The target is the bacterial co-chaperonin GroES.

Target sequence: MRIKPLGDRVVIKRLEAEEKTKSGIVLPGSAKEKPQEAEIVAVGPGGLVDGKEVRMEVKVGDKVLFSKYSGTEVKLDGEEYTILRQNDILAIVE

Starting antibody Fv, with each chain numbered sequentially: VH: QVQLKESGPGLVAPSQSLSITCTVSGFSLSRHVVHWVRQPPGKGLEWLGVIWLFGYTAYNSALMSRVSISKDNSKSQVFLKMKSLQTDDTAMYYCARRFRGEGFGRYRMDYWGQGTSVTVSS VL: QAVVTQESALTTSPGETVTLTCRSSTGAVTTSNYPNWVQEKPDHLFTGLIGGTSNRFPGVPARFSGSLIGDKAALTITGAQTEDEAIYFCALGNRDGLVFGGGTKLTVL

Nothing here was measured: all structures and effects on binding are computed predictions.

## Step 1: Heavy 56 and 102

Carrying heavy Y56I/E102W, the binder is predicted to bind far more weakly than the starting design. In CDR-H2, heavy Tyr56 rests against target Ala42 and Val60 and hydrogen-bonds to the backbone of target Val43; in CDR-H3, heavy Glu102 touches target Leu15. The variant finds no reliable pose. Isoleucine cannot make a side-chain hydrogen bond and tryptophan adds bulk, so either could be responsible.

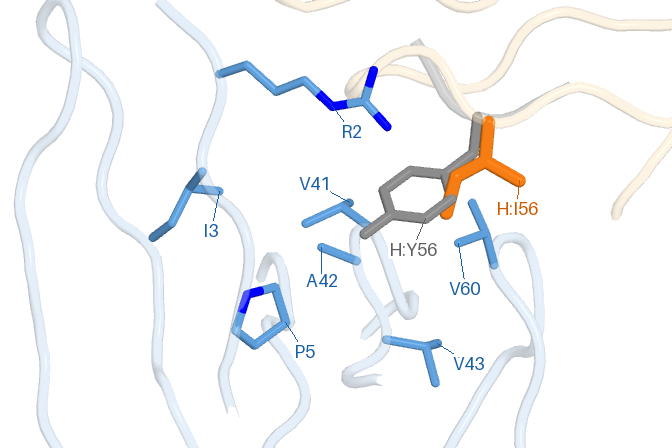
Heavy Y56I overlaid on the earlier pose near target Ala42, Val43 and Val60, with the old side chain gray, the new one orange and target residues blue. Each close-up shows one of several predicted models, with close polar atoms joined by dashes; a bond that most other predictions lack is treated as absent in the text.

## Step 2: Light 31 and 95

In this binder, light T31V/R95K sharply reduces predicted binding, leaving no convincing placement. Light Thr31 only grazes target Glu94, whereas light Arg95 in CDR-L3 pairs with target Asp62, lies against Lys59 and hydrogen-bonds to the Glu57 backbone. Lysine keeps the charge but may be unable to bridge these partners, although the valine could also contribute.

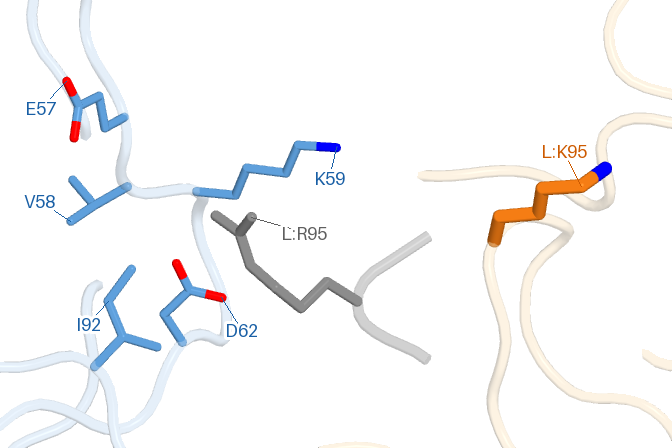
Light R95K overlaid on the earlier pose, with target Glu57, Lys59 and Asp62.

## Step 3: Heavy 54 and light 95

What heavy F54I/light R95Y does to modelled binding is reduce it greatly. Heavy Phe54 in CDR-H2 sits in a mostly hydrophobic patch formed by target Arg2, Ile3, Val41, Leu76 and Tyr81. The variant gives up both this ring and the charge of light Arg95, and cannot be placed with confidence. The starting design remains the current lead.

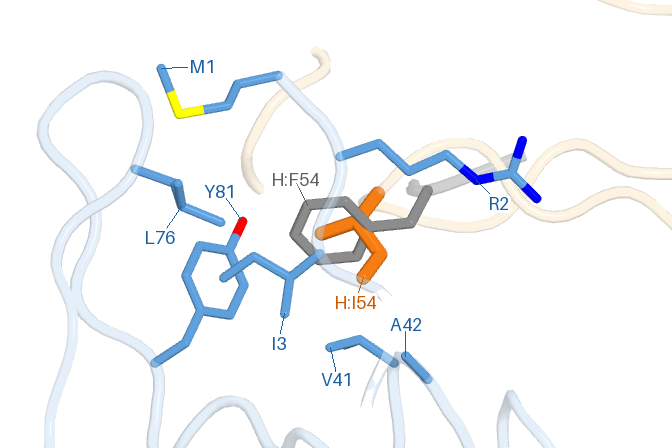
Heavy F54I with target Ile3, Val41, Leu76 and Tyr81.

## Step 4: Heavy 56

With heavy Y56Q, the binder is greatly improved in predicted binding and becomes the current lead. Glutamine keeps the tyrosine's contacts with target Ala42, Val60 and the Val43 backbone, so these alone do not explain the gain.

A slimmer side chain may let the neighbors settle differently. Heavy Trp52 now hydrogen-bonds to target Glu39, heavy Arg31 to the backbone of target Asp77, and heavy Leu53 meets target Tyr81, while heavy Glu102 and Arg106 give up some contact.

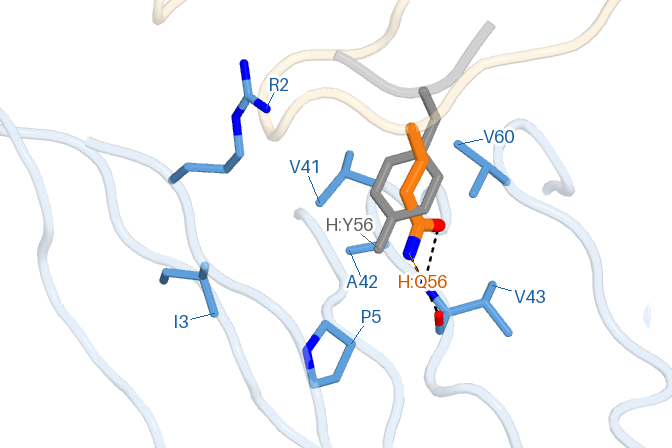
Heavy Y56Q with target Ala42, Val43 and Val60.

## Step 5: Heavy 54 and 106

Heavy F54H/R106Q strongly reduces computed binding relative to the current lead, and no dependable pose emerges. Histidine puts a smaller, polar ring into the hydrophobic patch, and glutamine cannot keep the salt bridge from heavy Arg106 in CDR-H3 to target Asp62. The two costs cannot be separated.

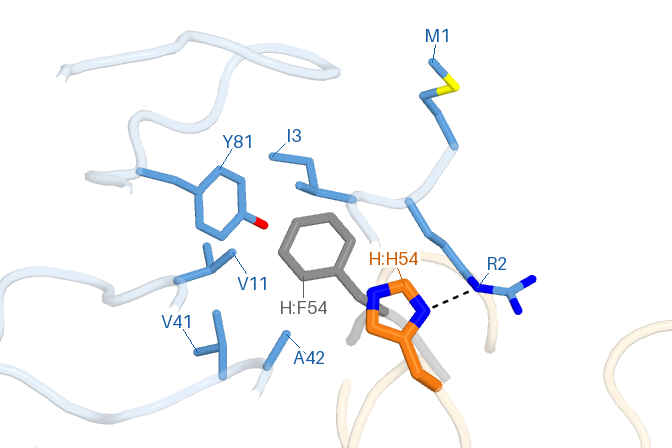
Heavy F54H with target Ile3, Val41, Ala42 and Tyr81.

## Step 6: Heavy 52 and 98

The predicted effect of heavy W52F/R98N is to weaken binding greatly. In the current lead, heavy Trp52 covers target Val60 and Gly61, and both it and heavy Arg98 in CDR-H3 bond to target Glu39. The variant sits differently, with heavy Phe52 against target Ile25 and Leu90 and heavy Asn98 making no lasting contact. Losing both partners of that glutamate may be what dislodges it.

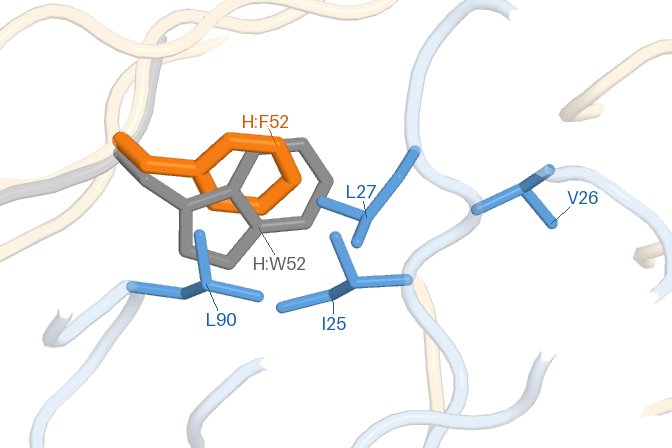
Heavy W52F with target Ile25 and Leu90, the old binder overlaid on the new pose.

## Step 7: Heavy 100

Carrying heavy R100Q, the binder is essentially unchanged in predicted binding, and the current lead stays. Heavy Arg100 in CDR-H3 forms a salt bridge with target Glu79 but also lies near the positive target Lys13. Glutamine engages neither, so the lost attraction and the relieved repulsion may roughly cancel.

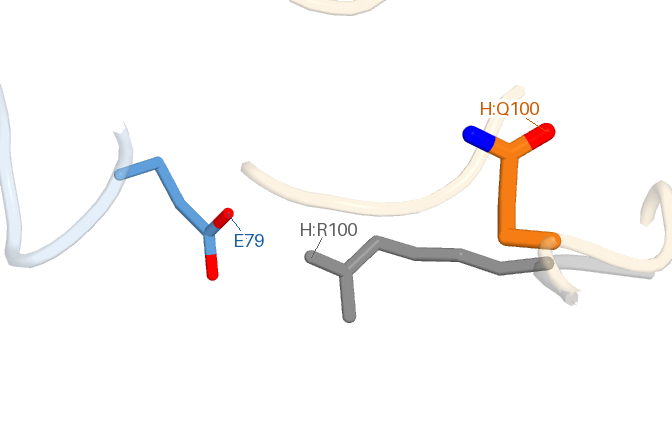
Heavy R100Q with target Glu79.

## Step 8: Heavy 98

On its own, heavy R98I sharply reduces modelled binding, and no trustworthy pose remains. The salt bridge from heavy Arg98 to target Glu39 gives way to a branched hydrocarbon. This suggests that the glutamate needs polar partners, or that isoleucine fits poorly at the base of this loop.

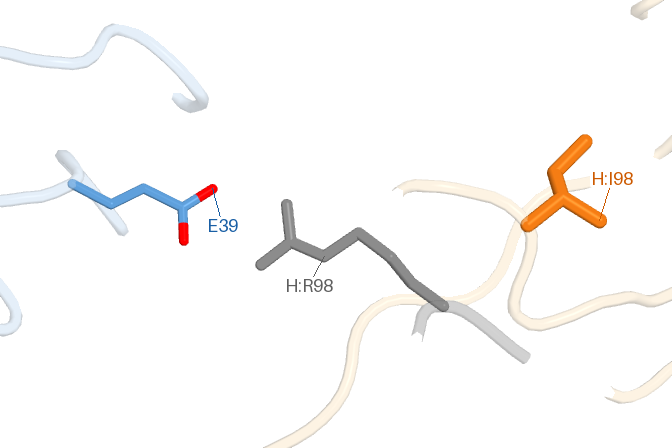
Heavy R98I overlaid on the earlier pose, with target Glu39.

## Step 9: Heavy 54 and 100

What heavy F54V/R100Y does to predicted binding is reduce it. Heavy Val54 reaches only target Val41 and Tyr81, leaving much of the patch uncovered, while heavy Tyr100 merely brushes target Glu39. The hydrogen bonds gained in step 4 also disappear. Since heavy Arg100 was dispensable in step 7, the missing ring is the likelier cause, though the tyrosine is not tested alone.

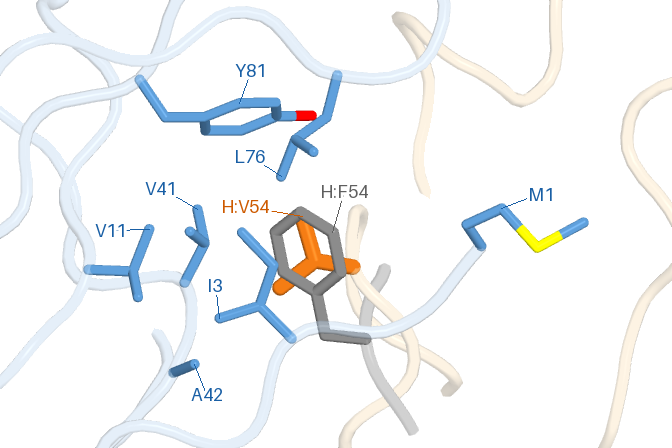
Heavy F54V with target Ile3, Val41, Leu76 and Tyr81.

## Step 10: Heavy 54, 100 and 106, light 95

With heavy F54D/R100A/R106K and light R95Q, the binder is severely impaired in predicted binding and has no credible pose. Aspartate brings a charge to the hydrophobic patch, alanine drops the bridge to target Glu79, and both arginines that hold target Asp62 are replaced. No single replacement can be blamed.

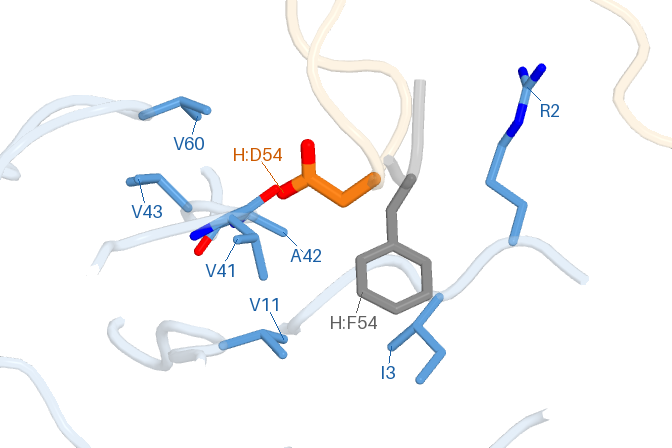
Heavy F54D overlaid on the earlier pose, with target Arg2, Ile3 and Val41.

## Step 11: Heavy 55, 98, 101 and 102

In this binder, heavy G55D/R98N/G101H/E102R boosts predicted binding, and all four replacements pass into the current lead. Heavy Asp55 in CDR-H2 forms a salt bridge with target Arg2, which the glycine hardly reached. Heavy Asn98 and His101 make no persistent contact, and heavy Arg102 just grazes target Leu15.

Target Glu39 loses heavy Arg98 and Trp52 as partners but now bonds to the backbone of heavy Phe104 and Gly105, and that phenylalanine shifts from target Leu15 and Lys63 to Val41. These substitute bonds may explain why losing heavy Arg98 is tolerated here, but the credit belongs to the set.

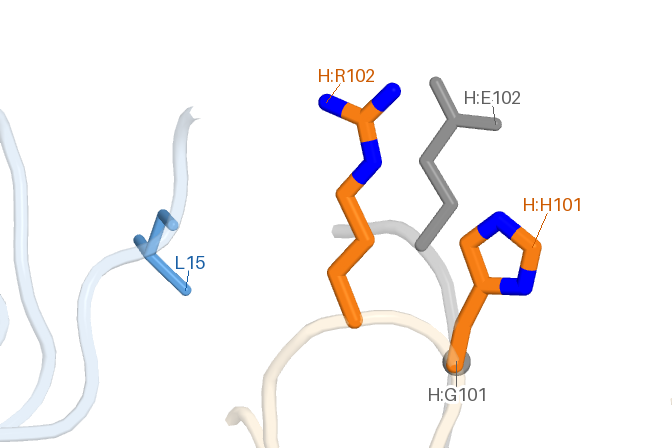
Heavy E102R and G101H with target Leu15, the old binder overlaid on the new pose.

## Step 12: Heavy 31

Heavy R31K does essentially nothing to computed binding and is not kept. In CDR-H1, lysine still lies against target Glu79 but loses the arginine's salt bridge. That bridge seems to add little, perhaps because heavy Arg100 can pair with the same glutamate.

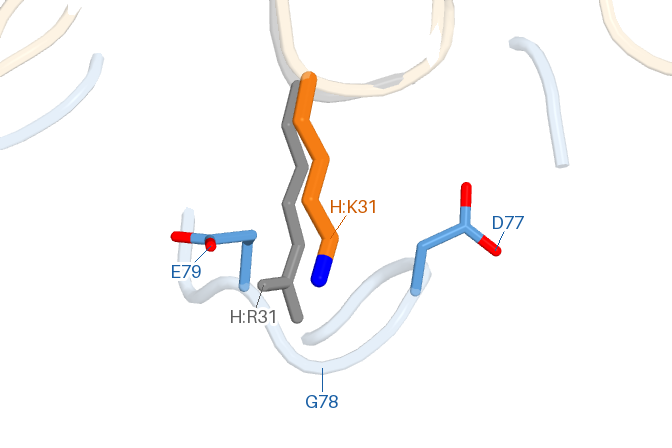
Heavy R31K with target Asp77, Gly78 and Glu79.

## Step 13: Heavy 30, 31, 103 and 105

Carrying heavy S30D/R31T/G103K/G105N, the binder is impaired in predicted binding. Heavy Asp30 places a negative charge near target Asp77, and heavy Thr31 loses touch with target Glu79. In CDR-H3, heavy Lys103 only skims target Leu15, and the backbone bonds from heavy 104 and 105 to target Glu39 vanish. Glycine permits backbone angles that other residues resist, so a reshaped loop is as plausible a cause as the repulsion.

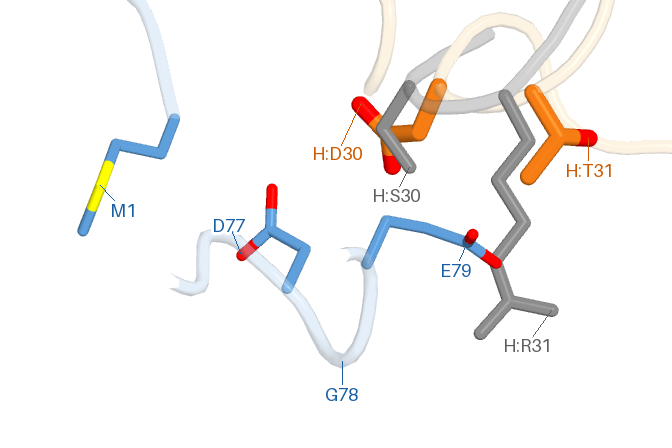
Heavy R31T and S30D with target Asp77 and Glu79.

## Step 14: Heavy 106

The replacement heavy R106E greatly reduces modelled binding. In the current lead, heavy Arg106 pairs with target Asp62 and hydrogen-bonds to the backbone of target Val60 and Gly61. Glutamate holds none of these contacts, probably because it cannot donate hydrogen bonds to backbone carbonyls and is repelled by the aspartate.

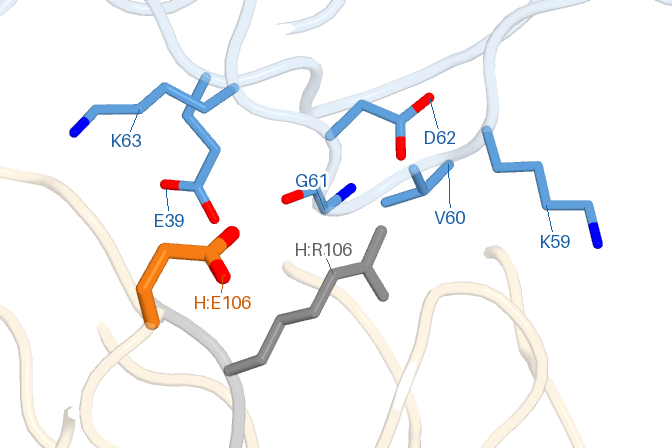
Heavy R106E with target Val60, Gly61 and Asp62.

## Step 15: Heavy 104

What heavy F104L does to predicted binding is next to nothing, so the current lead keeps phenylalanine. Leucine loses the ring's packing against target Glu39 and Val41 but preserves the backbone hydrogen bond to Glu39. At this position the main chain appears to matter more than the ring.

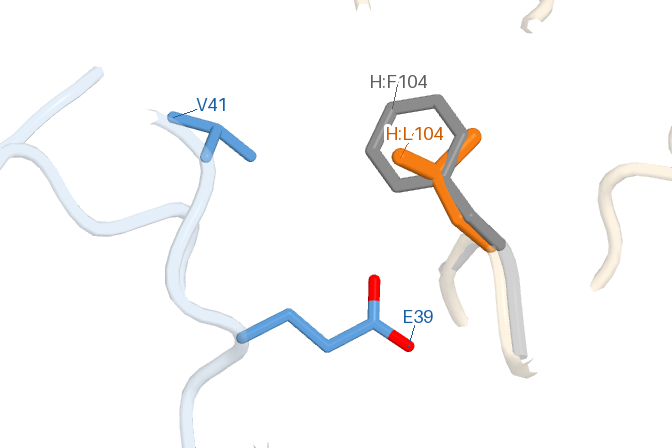
Heavy F104L with target Glu39 and Val41.

## Step 16: Heavy 58 and 99

With heavy A58L/F99G, the binder is improved in predicted binding, and both replacements are kept. In CDR-H2, heavy Leu58 reaches target Lys59 and Val60, where alanine made no regular contact. Heavy 99 stays off the target, yet heavy Arg102 now hydrogen-bonds to the backbone of target Glu16 and lies against Glu18. The leucine may add hydrophobic contact while the glycine frees CDR-H3, but neither is tested alone.

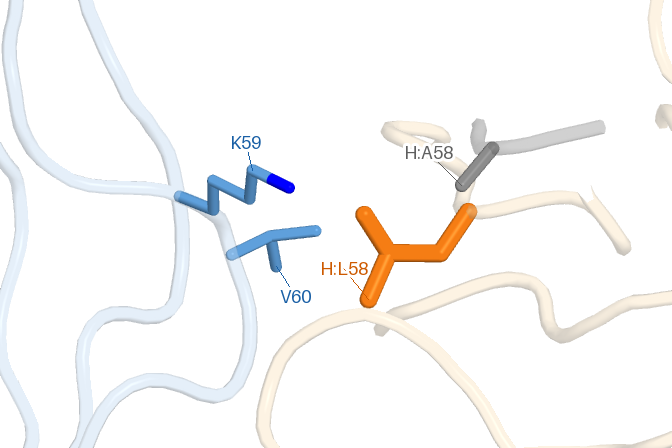
Heavy A58L with target Lys59 and Val60.

## What the predictions favor

The best design carries heavy G55D/Y56Q/A58L/R98N/F99G/G101H/E102R. It has a confidently modelled interface and is predicted to bind far better than the start.

Final sequence: VH: QVQLKESGPGLVAPSQSLSITCTVSGFSLSRHVVHWVRQPPGKGLEWLGVIWLFDQTLYNSALMSRVSISKDNSKSQVFLKMKSLQTDDTAMYYCARNGRHRGFGRYRMDYWGQGTSVTVSS VL: QAVVTQESALTTSPGETVTLTCRSSTGAVTTSNYPNWVQEKPDHLFTGLIGGTSNRFPGVPARFSGSLIGDKAALTITGAQTEDEAIYFCALGNRDGLVFGGGTKLTVL

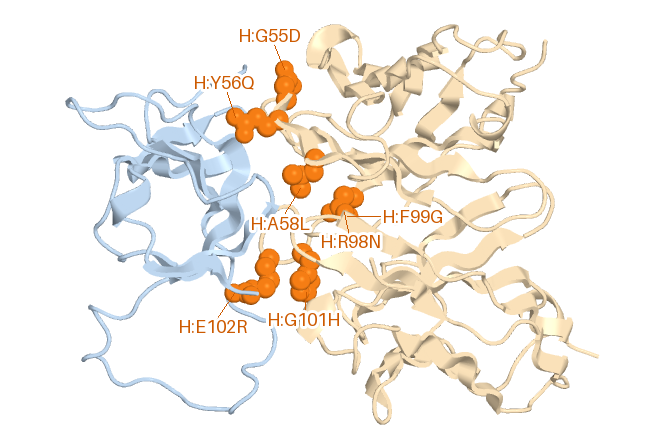
The whole final complex, with the target pale blue, the binder pale orange and side chains that differ from the start as orange spheres.

The predictions favor a CDR-H2 that covers the hydrophobic surface around target Val41 and Val60, with heavy Trp52, Phe54 and Leu58, although none is varied alone. The clearest single gain comes from a slim hydrogen-bonding glutamine at heavy 56, facing the backbone of target Val43.

Around this core, they favor complementary charges: arginines at heavy 106 and light 95 for target Asp62, aspartate at heavy 55 for target Arg2, and arginine at heavy 102, which ends up bridging target Glu18 and Glu37. Only heavy 106 among these is tested singly. Target Glu39 appears to need polar partners, whether heavy Arg98 or the backbone of a glycine-rich CDR-H3. Heavy 31, 100 and 104 each tolerate the one replacement tried alone.

The changes to avoid, judging by these predictions and mostly from combined replacements, are a smaller or polar side chain at heavy 54, loss of light Arg95, acidic residues facing target Asp62 or Asp77, larger residues at heavy 103 and 105, and anything that leaves target Glu39 without a partner.